# Designing an antibody Fv against a DUF4177 domain-containing protein from Chloroflexota

Target sequence: MTKWEYMYAKAYKEKIEEINGKDVGVFKPQGFLGGIMEGQPEVSEFLEKSGQDGWEVVGICPASEGASYWRLILKRPIS

Starting Fv, heavy (H:) and light (L:) chains, each numbered sequentially: VH: EVQLVESGGGLVQPGGSLRLSCAASEFTISSYNISWVRQAPGKGLEWVSVILLTGIIRYADSVKGRFTISRDNSKNTLYLQMNSLRAEDTGVYYCARYDHTFLLYWGQGTLVTVSS VL: DIQMTQSPSSLSASVGDRVTITCQASQDIGDELNWYQQKPGKAPKLLIFDADDLNTGVPSRFSASGSGTDFTFTISSLQPEDIATYYCHQAVGYSATFGQGTRLEIK

Modelled complex:
């Protein structure tokens, strides 16, 4: 019986901002709002690398926040 | 759903004090940059203060030294302590959450009236 | 600090008209300019972020463009429910600033 593990990502536009509830990238202090996150991968790059590690996208949906946020669910076999 | 609810507005004399509250639900206020924005009657929007997720605080020049922004993370609530109030501080006070550089969620506002 | 100059201050137009509002920043802000709609007695609502990106649920008759210092907001075919005041906004300088607003009415 195949068992699965799951990965949950949140994207903003074409960038991955969170994986499994954890922020992705490096905070760079700057300006009025105190900085920006840098080093967030493109969704296409993330999918290519994830696919090489055996991950398959099983769902995407708009996030309830709106404003170009959306979510991805990936799975892969663990046995 | 994400909500911000302001309270504590009212009528106060010039030179008086008032404390506004902004209760957040469905998100943790310490994880976002949260701002107070005000609007005088019939006028435009004016930024008042921001507290950053890092704890850094900024004020508009017009309120610096008189207003103090703070948050109580255990109550998931933002505060604006307003001292030495002036007639020009009259307006509706909104709290709003930054996502990136835009204000995505706004409360419905609380009215502050400063008059003799 | 960055001032935002919004034009016009008020505007009357007929249903079906194309409406254009402009916003000029005193300094280059890249594409980090936002547009809000405020209906009477209500809180502002984000319509457009990052110069030209529509927020979820915003009708396609709304659009915007620009970069640097000059920005344009457009309603392609004005509807009665679009009566509101519109504000541009930036938060990348030393403070957050809004344009003075454009009050839009139906003739």
């Amino acid at each position: 019986m195949t068992k699965w593990e799951y990965m949950y990502a949140k994207a903003y536009k074409e960038k991955i901002e969170e994986i499994n509830g954890k922020d992705v990238g490096v905070f760079k202090p700057q300006g009025f709002l105190g900085g920006i996150m840098e080093g967030q991968p493109e969704v296409s790059e993330f999918l290519e690398k994830s696919g090489q590690d055996g991950w398959e996208v099983v769902g995407i949906c708009p996030a309830s926040e709106g404003a170009s946020y959306w979510r991805l669910i990936l799975k892969r076999p663990i046995s | 759903e994400v909500q911000l609810v302001e309270s504590g507005g009212g009528l106060v004399q010039p030179g008086g004090s008032l404390r506004l509250s902004c209760a957040a639900s469905e998100f943790t206020i310490s994880s976002y940059n949260i701002s107070w924005v005000r609007q005088a009657p019939g006028k435009g929007l004016e930024w008042v203060s921001v507290i950053l997720l890092t704890g850094i605080i900024r004020y508009a020049d017009s309120v610096k030294g008189r207003f103090t922004i703070s948050r109580d993370n255990s109550k998931n609530t933002l505060y604006l302590q307003m001292n030495s109030l002036r007639a020009e501080d009259t307006g509706v006070y909104y709290c709003a959450r930054y996502d990136h550089t835009f204000l995505l969620y706004w409360g419905q506002g609380t009215l502050v009236t400063v008059s003799s | 600090d960055i001032q935002m100059t919004q034009s016009p201050s008020s505007l009357s137009a007929s249903v079906g008209d194309r409406v254009t509002i402009t916003c000029q920043a005193s300094q280059d802000i890249g594409d980090e300019l936002n547009w809000y709609q405020q209906k009477p007695g209500k809180a502002p609502k984000l319509l457009i972020f990052d110069a030209d990106d529509l927020n979820t649920g915003v009708p396609s008759r709304f659009s915007a463009s620009g970069s640097g210092t000059d920005f344009t907001f457009t309603i392609s075919s004005l509807q009665p429910e679009d009566i509101a005041t519109y504000y541009c906004h930036q938060a990348v300088g030393y403070s957050a600033t809004f344009g003075q607003g454009t009050r839009l009415e139906i003739k």

Every structure and outcome here came from computational prediction, with nothing measured in the lab.

## CDR-L2 and CDR-H3 against the target's K13, L33 and Y69

Under L:D53->G, predicted binding was worse than in the starting design. This CDR-L2 aspartate had formed a salt bridge with K13 (residues without a prefix are the target's). The glycine design could not be placed reliably on the target, plausibly because the lysine had lost one of its two acidic partners.

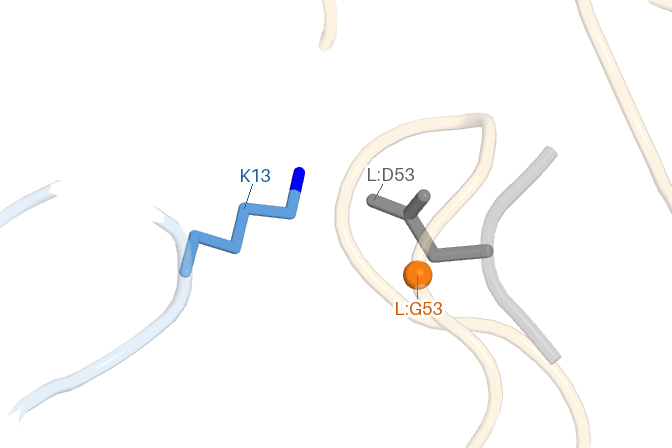
L:D53->G beside K13, with the old side chain in gray, the new residue in orange and the target in blue. Only one of the repeated predictions is pictured each time, with dashes for its possible hydrogen bonds; a bond that most other predictions lack is treated as absent in the text.

Together, H:D99->Y and H:T101->A made the binder far less sticky in the prediction. In CDR-H3, H:D99 had rested against Y69 and hydrogen-bonded to it, while H:T101 lay against L33. No trustworthy complex emerged. Either crowding by the tyrosine or a gap left by the alanine could have been responsible.

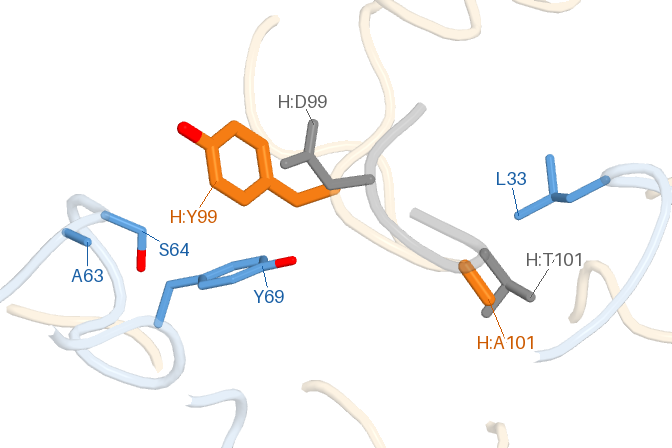
H:D99->Y and H:T101->A, with L33, A63, S64 and Y69.

## CDR-L3 and the surface around Y12

The L:V92->A form was predicted to perform on a par with the starting design and was not kept. This CDR-L3 valine had only grazed F32, and the alanine made no lasting contact, although H:Y98 also lost its packing against F32. The valine apparently contributed little in this arrangement.

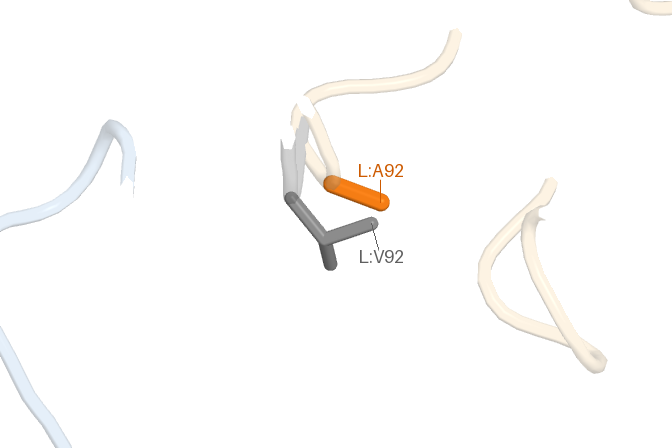
L:V92->A, with no target residue near enough to draw.

The computed outcome for H:R97->Y with L:D50->E was a wash, so neither was carried forward. Position H:97 made no persistent target contact as either residue. The glutamate preserved the aspartate's hydrogen bond to Y12 and salt bridge with K13, and added packing against Y12. H:H100 gained contact with Y69, but H:F102 slipped off A67, and the hydrogen bonds from H:N33 to the L33 backbone and L:N55 to the A67 backbone disappeared. The longer acid seemed to be accommodated, with gains and losses roughly cancelling.

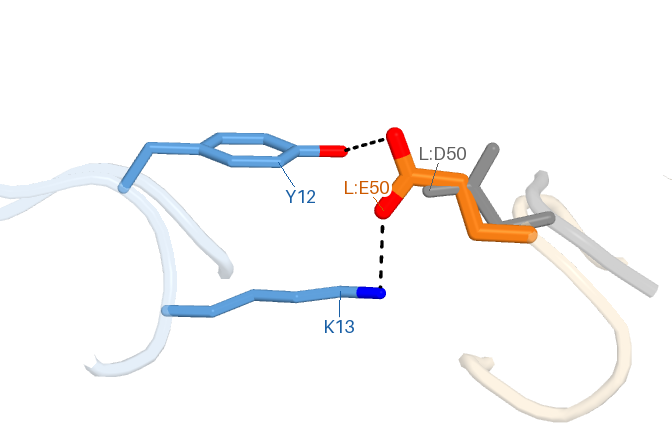
L:D50->E, with Y12 and K13.

For the H:H100->L and H:F102->Y variant, the modelled interface bound worse. The histidine had leaned on Y12 and hydrogen-bonded to E17, and the phenylalanine had sat against Y12 and A67. The new binding mode was uncertain. Leucine cannot supply that hydrogen bond, and tyrosine brings a hydroxyl to a largely nonpolar contact, so either could have hurt.

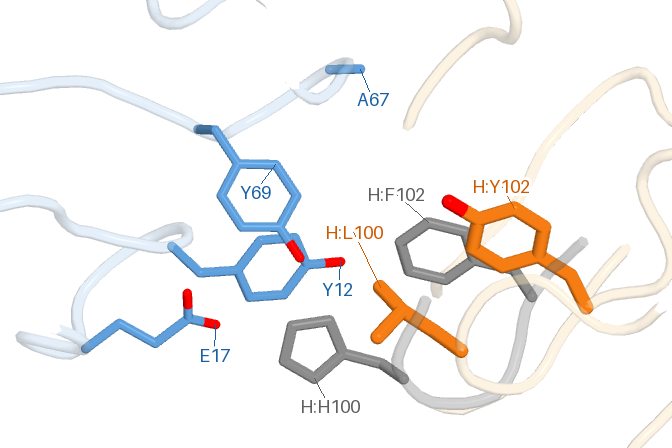
H:H100->L and H:F102->Y, with Y12, E17, A67 and Y69.

With H:F102->S and L:Y94->F, the predicted interaction was undermined, and the Fv found no convincing position. Serine removed the ring that had covered Y12 and A67, whereas L:Y94, in CDR-L3, had merely brushed F32. The lost ring looked the likelier cause, but the changes were not separated.

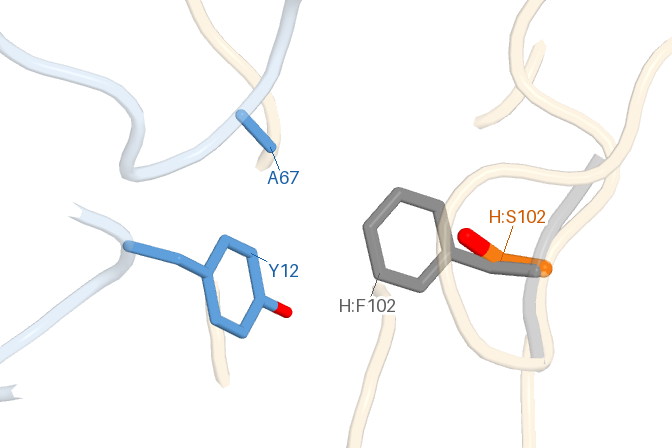
H:F102->S, with Y12 and A67.

Under H:H100->R and L:Y94->S, binding was again predicted to be worse. Arginine could in principle pair with E17, but it is longer and more flexible than the histidine that had fitted between E17 and Y12. Serine also took away the ring at the edge of F32. The complex was too uncertain to show which mattered.

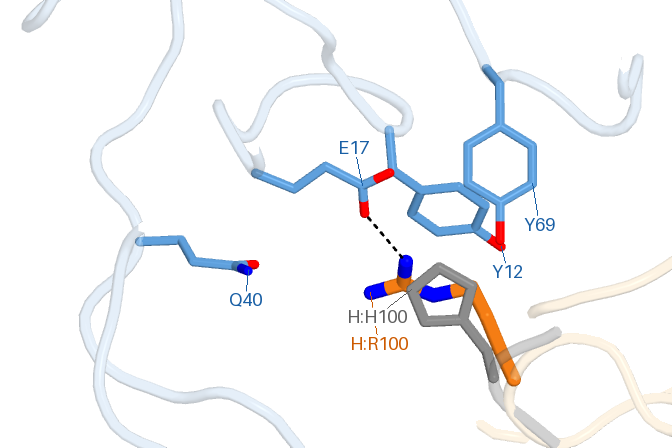
H:H100->R, with Y12, E17, Q40 and Y69.

## The loop carrying F32 and L33

Combining H:L52->K with L:G93->N left the binder far less sticky in the model, with no dependable placement. H:L52, in CDR-H2, had made a hydrophobic contact with L33, and L:G93 had formed a backbone-to-backbone hydrogen bond with F32. Lysine would put a charge beside a greasy side chain, and asparagine might disturb a close approach that glycine allowed.

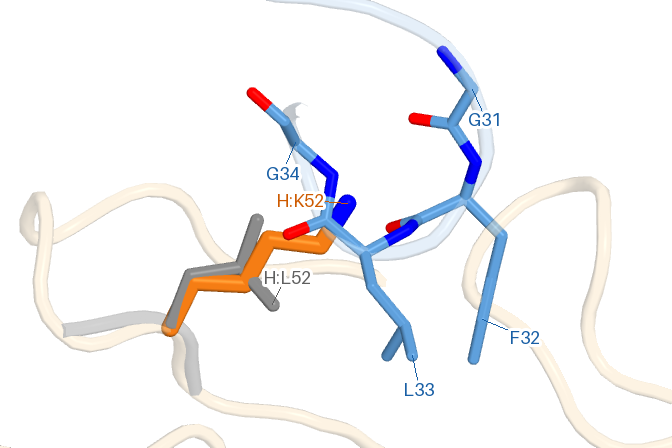
H:L52->K, laid onto the earlier design's pose, with G31, F32, L33 and G34.

The design with H:Y98->S and H:F102->Y was predicted to perform worse than the starting one. H:Y98 had touched both F32 and L33, a span serine is too small to cover, and the other change again added a hydroxyl near Y12 and A67. The resulting structure was unreliable. Both designs containing H:F102->Y lost ground, but neither tested it alone.

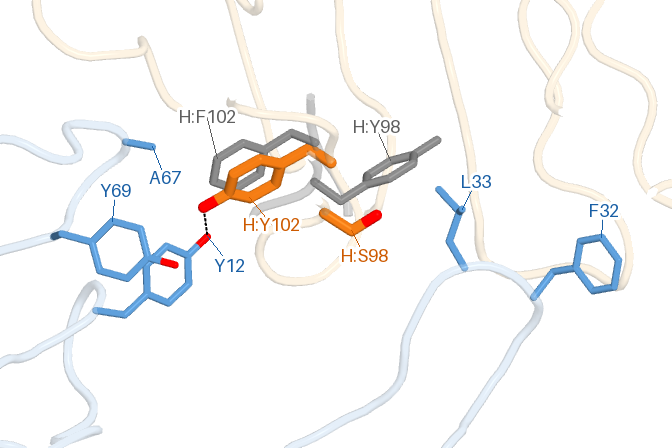
H:Y98->S and H:F102->Y, with Y12, F32, L33, A67 and Y69.

The predicted outcome for H:L52->Y was a large gain, making this the best design so far. Where leucine had reached only L33, tyrosine lay against both F32 and L33 and hydrogen-bonded to the F32 backbone. An aromatic ring with a hydroxyl seemed well suited to a loop offering both hydrophobic side chains and exposed backbone.

The surrounding contacts shifted too. L:A91 gained a backbone-to-backbone hydrogen bond with L33, and L:V92 settled against G34. H:N33 traded its hydrogen bond to L33 for packing, and H:R58 gave up its hydrogen bonds to the G31 and F32 backbone. The following designs all started with this tyrosine in place.

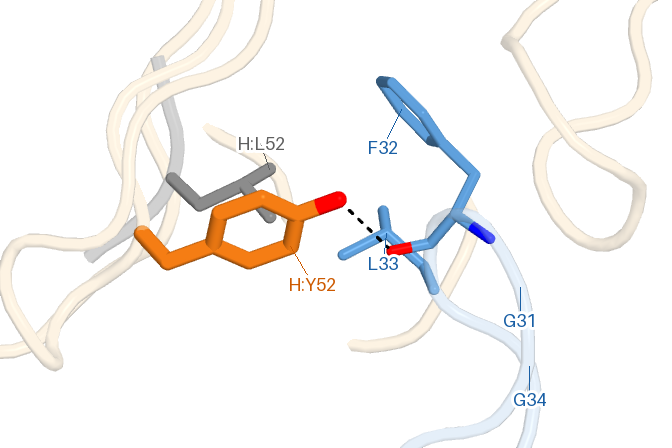
H:L52->Y, with G31, F32, L33 and G34.

For the L:V92->H and L:Y94->V variant, the computed interface bound far worse than in the best design so far. The valine's contact with G34 gave way to a glancing histidine contact with F32, while position L:94 went from skimming F32 to skimming G31. H:W47 and H:V50 both lost hold of F32, and H:N33 switched from packing against L33 back to hydrogen bonding. New contacts from H:Y52 to G34 and H:L53 to F27 did not compensate, which suggested that enclosing F32 mattered more.

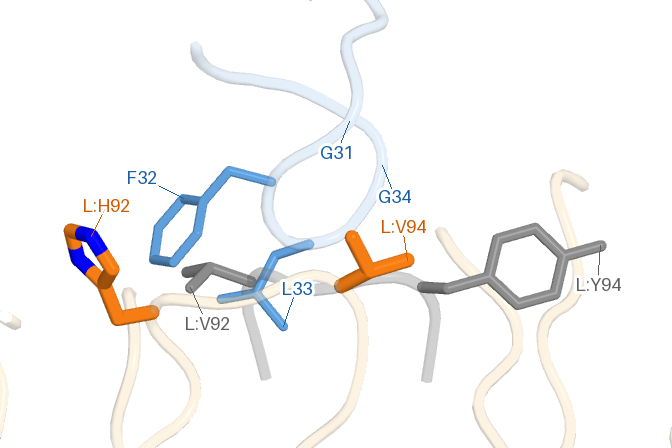
L:V92->H and L:Y94->V, with G31, F32, L33 and G34.

H:R58->L undermined the predicted interaction. This CDR-H2 arginine had by then been only marginally in touch with G31 and F32. Leucine packed against F32, and L:Y94 gained contact with G31, so the contacts did not explain the loss.

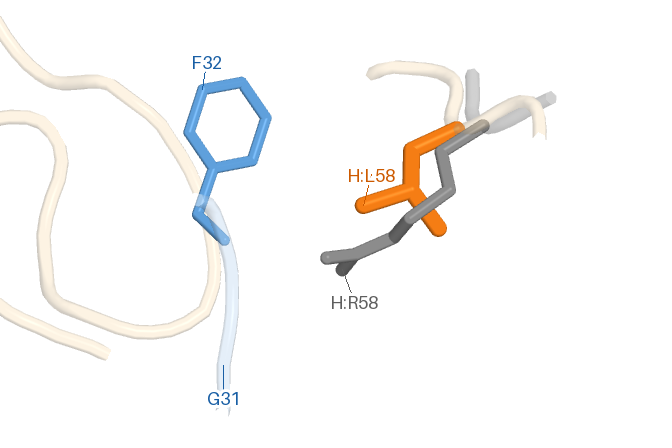
H:R58->L, with G31 and F32.

## K13 and the edges of the site

Under L:D53->S, predicted binding was far worse. Serine still hydrogen-bonded to K13, but the salt bridge was gone and no other contact changed. Taken with the earlier glycine design, this suggested that the negative charge was what counted, and that a neutral hydrogen bond could not replace it.

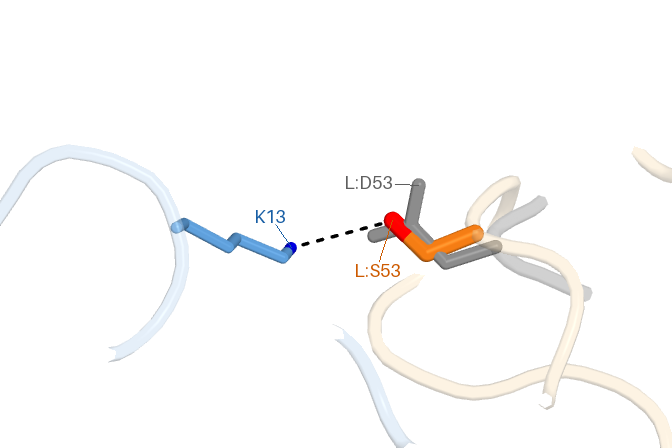
L:D53->S, with K13.

H:L53->K and H:Y105->F together made the binder stickier in the prediction, and both were carried forward in the new best design so far. In CDR-H2, the leucine had made no consistent contact, while the lysine just reached D23. At the end of CDR-H3, the tyrosine had only grazed S64 and E65, while phenylalanine rested against E65. A positive charge near an aspartate could have helped, as could closer seating of a ring without its hydroxyl, but neither change was tried alone.

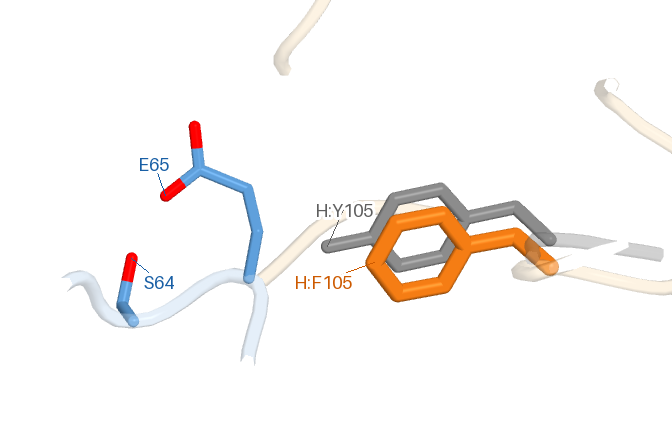
H:Y105->F, with S64 and E65.

## CDR-H2, the A67 loop and the residues around Y12 and F32

The H:Y52->L form was predicted to perform far worse than the best design so far. Leucine again touched only L33, giving up the packing and hydrogen bond with F32. The L:A91 bond to L33, the L:V92 contact with G34 and the H:N33 packing against L33 went too. H:N33 and H:R58 recovered backbone hydrogen bonds to L33 and G31, respectively, and H:T54 touched F27, without making up the difference. This near mirror image of the earlier gain supported the idea that the tyrosine organized the contacts around the loop.

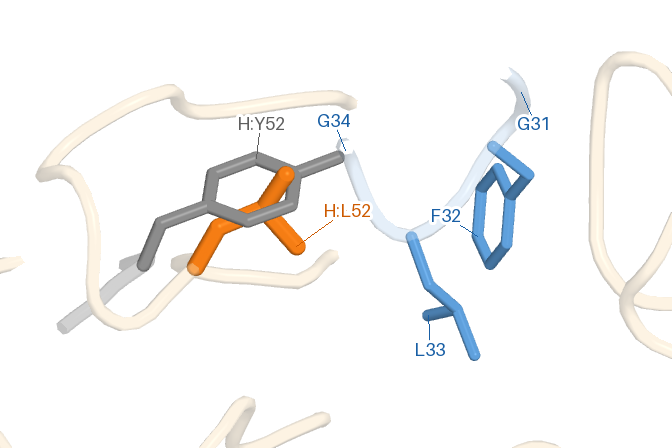
H:Y52->L, with G31, F32, L33 and G34.

The modelled outcome for H:L104->M with L:F49->A was a large loss, and no well-defined complex remained. H:L104, in CDR-H3, had rested on A67, and the framework residue L:F49 had spanned Y12, A67 and S68. Methionine stays hydrophobic, so removing the broad phenyl ring seemed the more damaging change, though the pairing left that unproven.

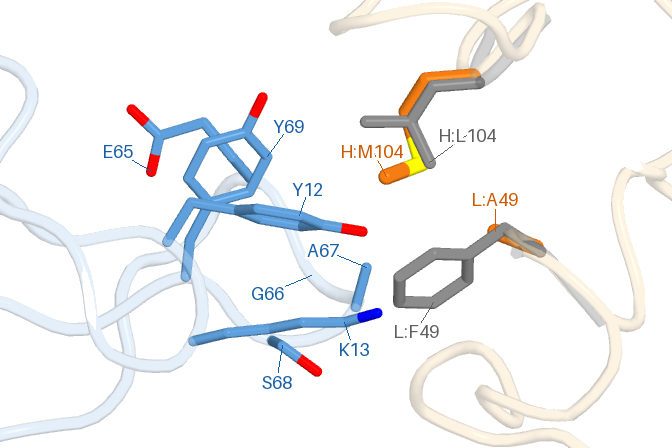
H:L104->M and L:F49->A, with Y12, K13 and the stretch from E65 to Y69.

For the H:H100->Y variant, the predicted interface bound far worse. Like the histidine, the tyrosine lay against Y12 and Y69 and hydrogen-bonded to E17. Elsewhere, H:L104 lost A67 and L:T56 gained G66. The larger ring may have nudged CDR-H3 out of place, but these small differences did not account for so large a drop.

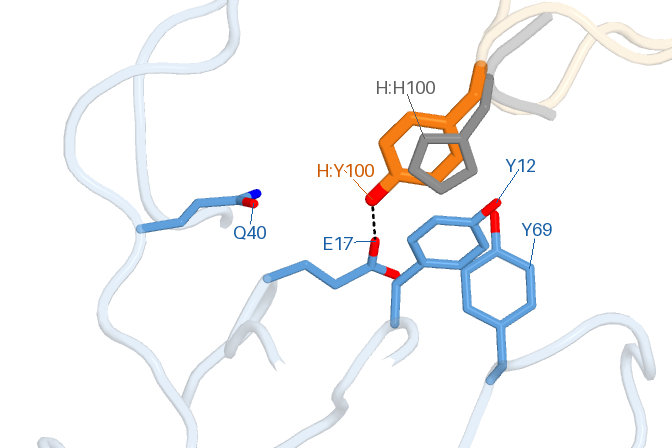
H:H100->Y, with Y12, E17, Q40 and Y69.

L:A96->Y severely undermined the computed interaction. This CDR-L3 alanine had sat directly against F32, and with tyrosine the Fv could no longer be positioned with confidence. The new ring probably filled space that the target's phenylalanine needed.

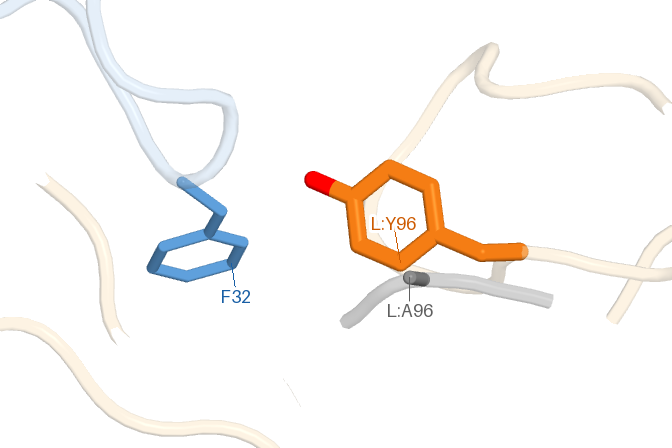
L:A96->Y, with F32.

## The complete interface

The best design overall carried H:L52->Y, H:L53->K and H:Y105->F. It was predicted to bind far better than the starting design, with moderate confidence in the modelled interface.

Final sequence: VH: EVQLVESGGGLVQPGGSLRLSCAASEFTISSYNISWVRQAPGKGLEWVSVIYKTGIIRYADSVKGRFTISRDNSKNTLYLQMNSLRAEDTGVYYCARYDHTFLLFWGQGTLVTVSS VL: DIQMTQSPSSLSASVGDRVTITCQASQDIGDELNWYQQKPGKAPKLLIFDADDLNTGVPSRFSASGSGTDFTFTISSLQPEDIATYYCHQAVGYSATFGQGTRLEIK

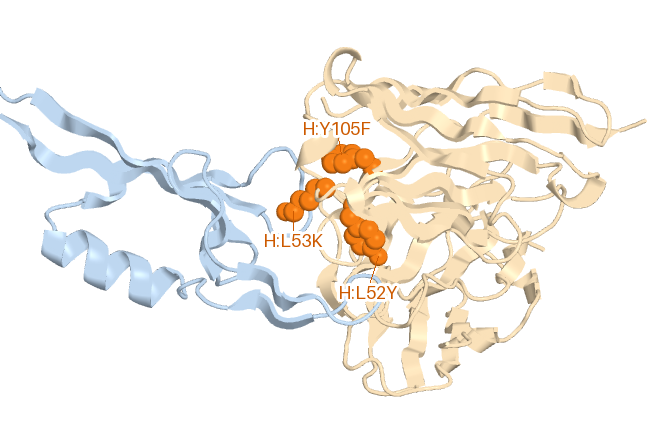
The whole final complex, with the target in pale blue, the binder in pale orange and the side chains that differ from the start as orange spheres.

## What this target wants from a binder

The predictions favored a snug, largely hydrophobic pocket for F32 and L33. The clearest preference was for tyrosine at H:52, which engaged both side chains and the loop's backbone. H:N33, H:W47, H:V50, H:Y98, H:T101 and L:A91 lined the pocket, with L:V92 against G34. Small residues at L:G93 and L:A96 appeared to leave the loop room to enter.

Around Y12, A67 and Y69, the predictions favored keeping the phenyl rings of H:F102 and L:F49, the leucine at H:104, and the hydrogen-bonding H:D99 and H:H100. Most of that evidence came from paired changes, but histidine at H:100 was favored over tyrosine in a direct comparison.

K13 was best met by two acids, with aspartate at L:53 and either aspartate or, in one paired design, glutamate at L:50. At the rim, H:K53 near D23 and H:F105 against E65 were favored as a pair.

The changes to avoid, on these predictions, were neutralizing L:D53, adding bulk at L:96, shrinking the aromatic residues that cover the target, and replacing H:R58 with leucine. That last change and H:H100->Y also showed that adding or preserving contacts did not guarantee better predicted binding.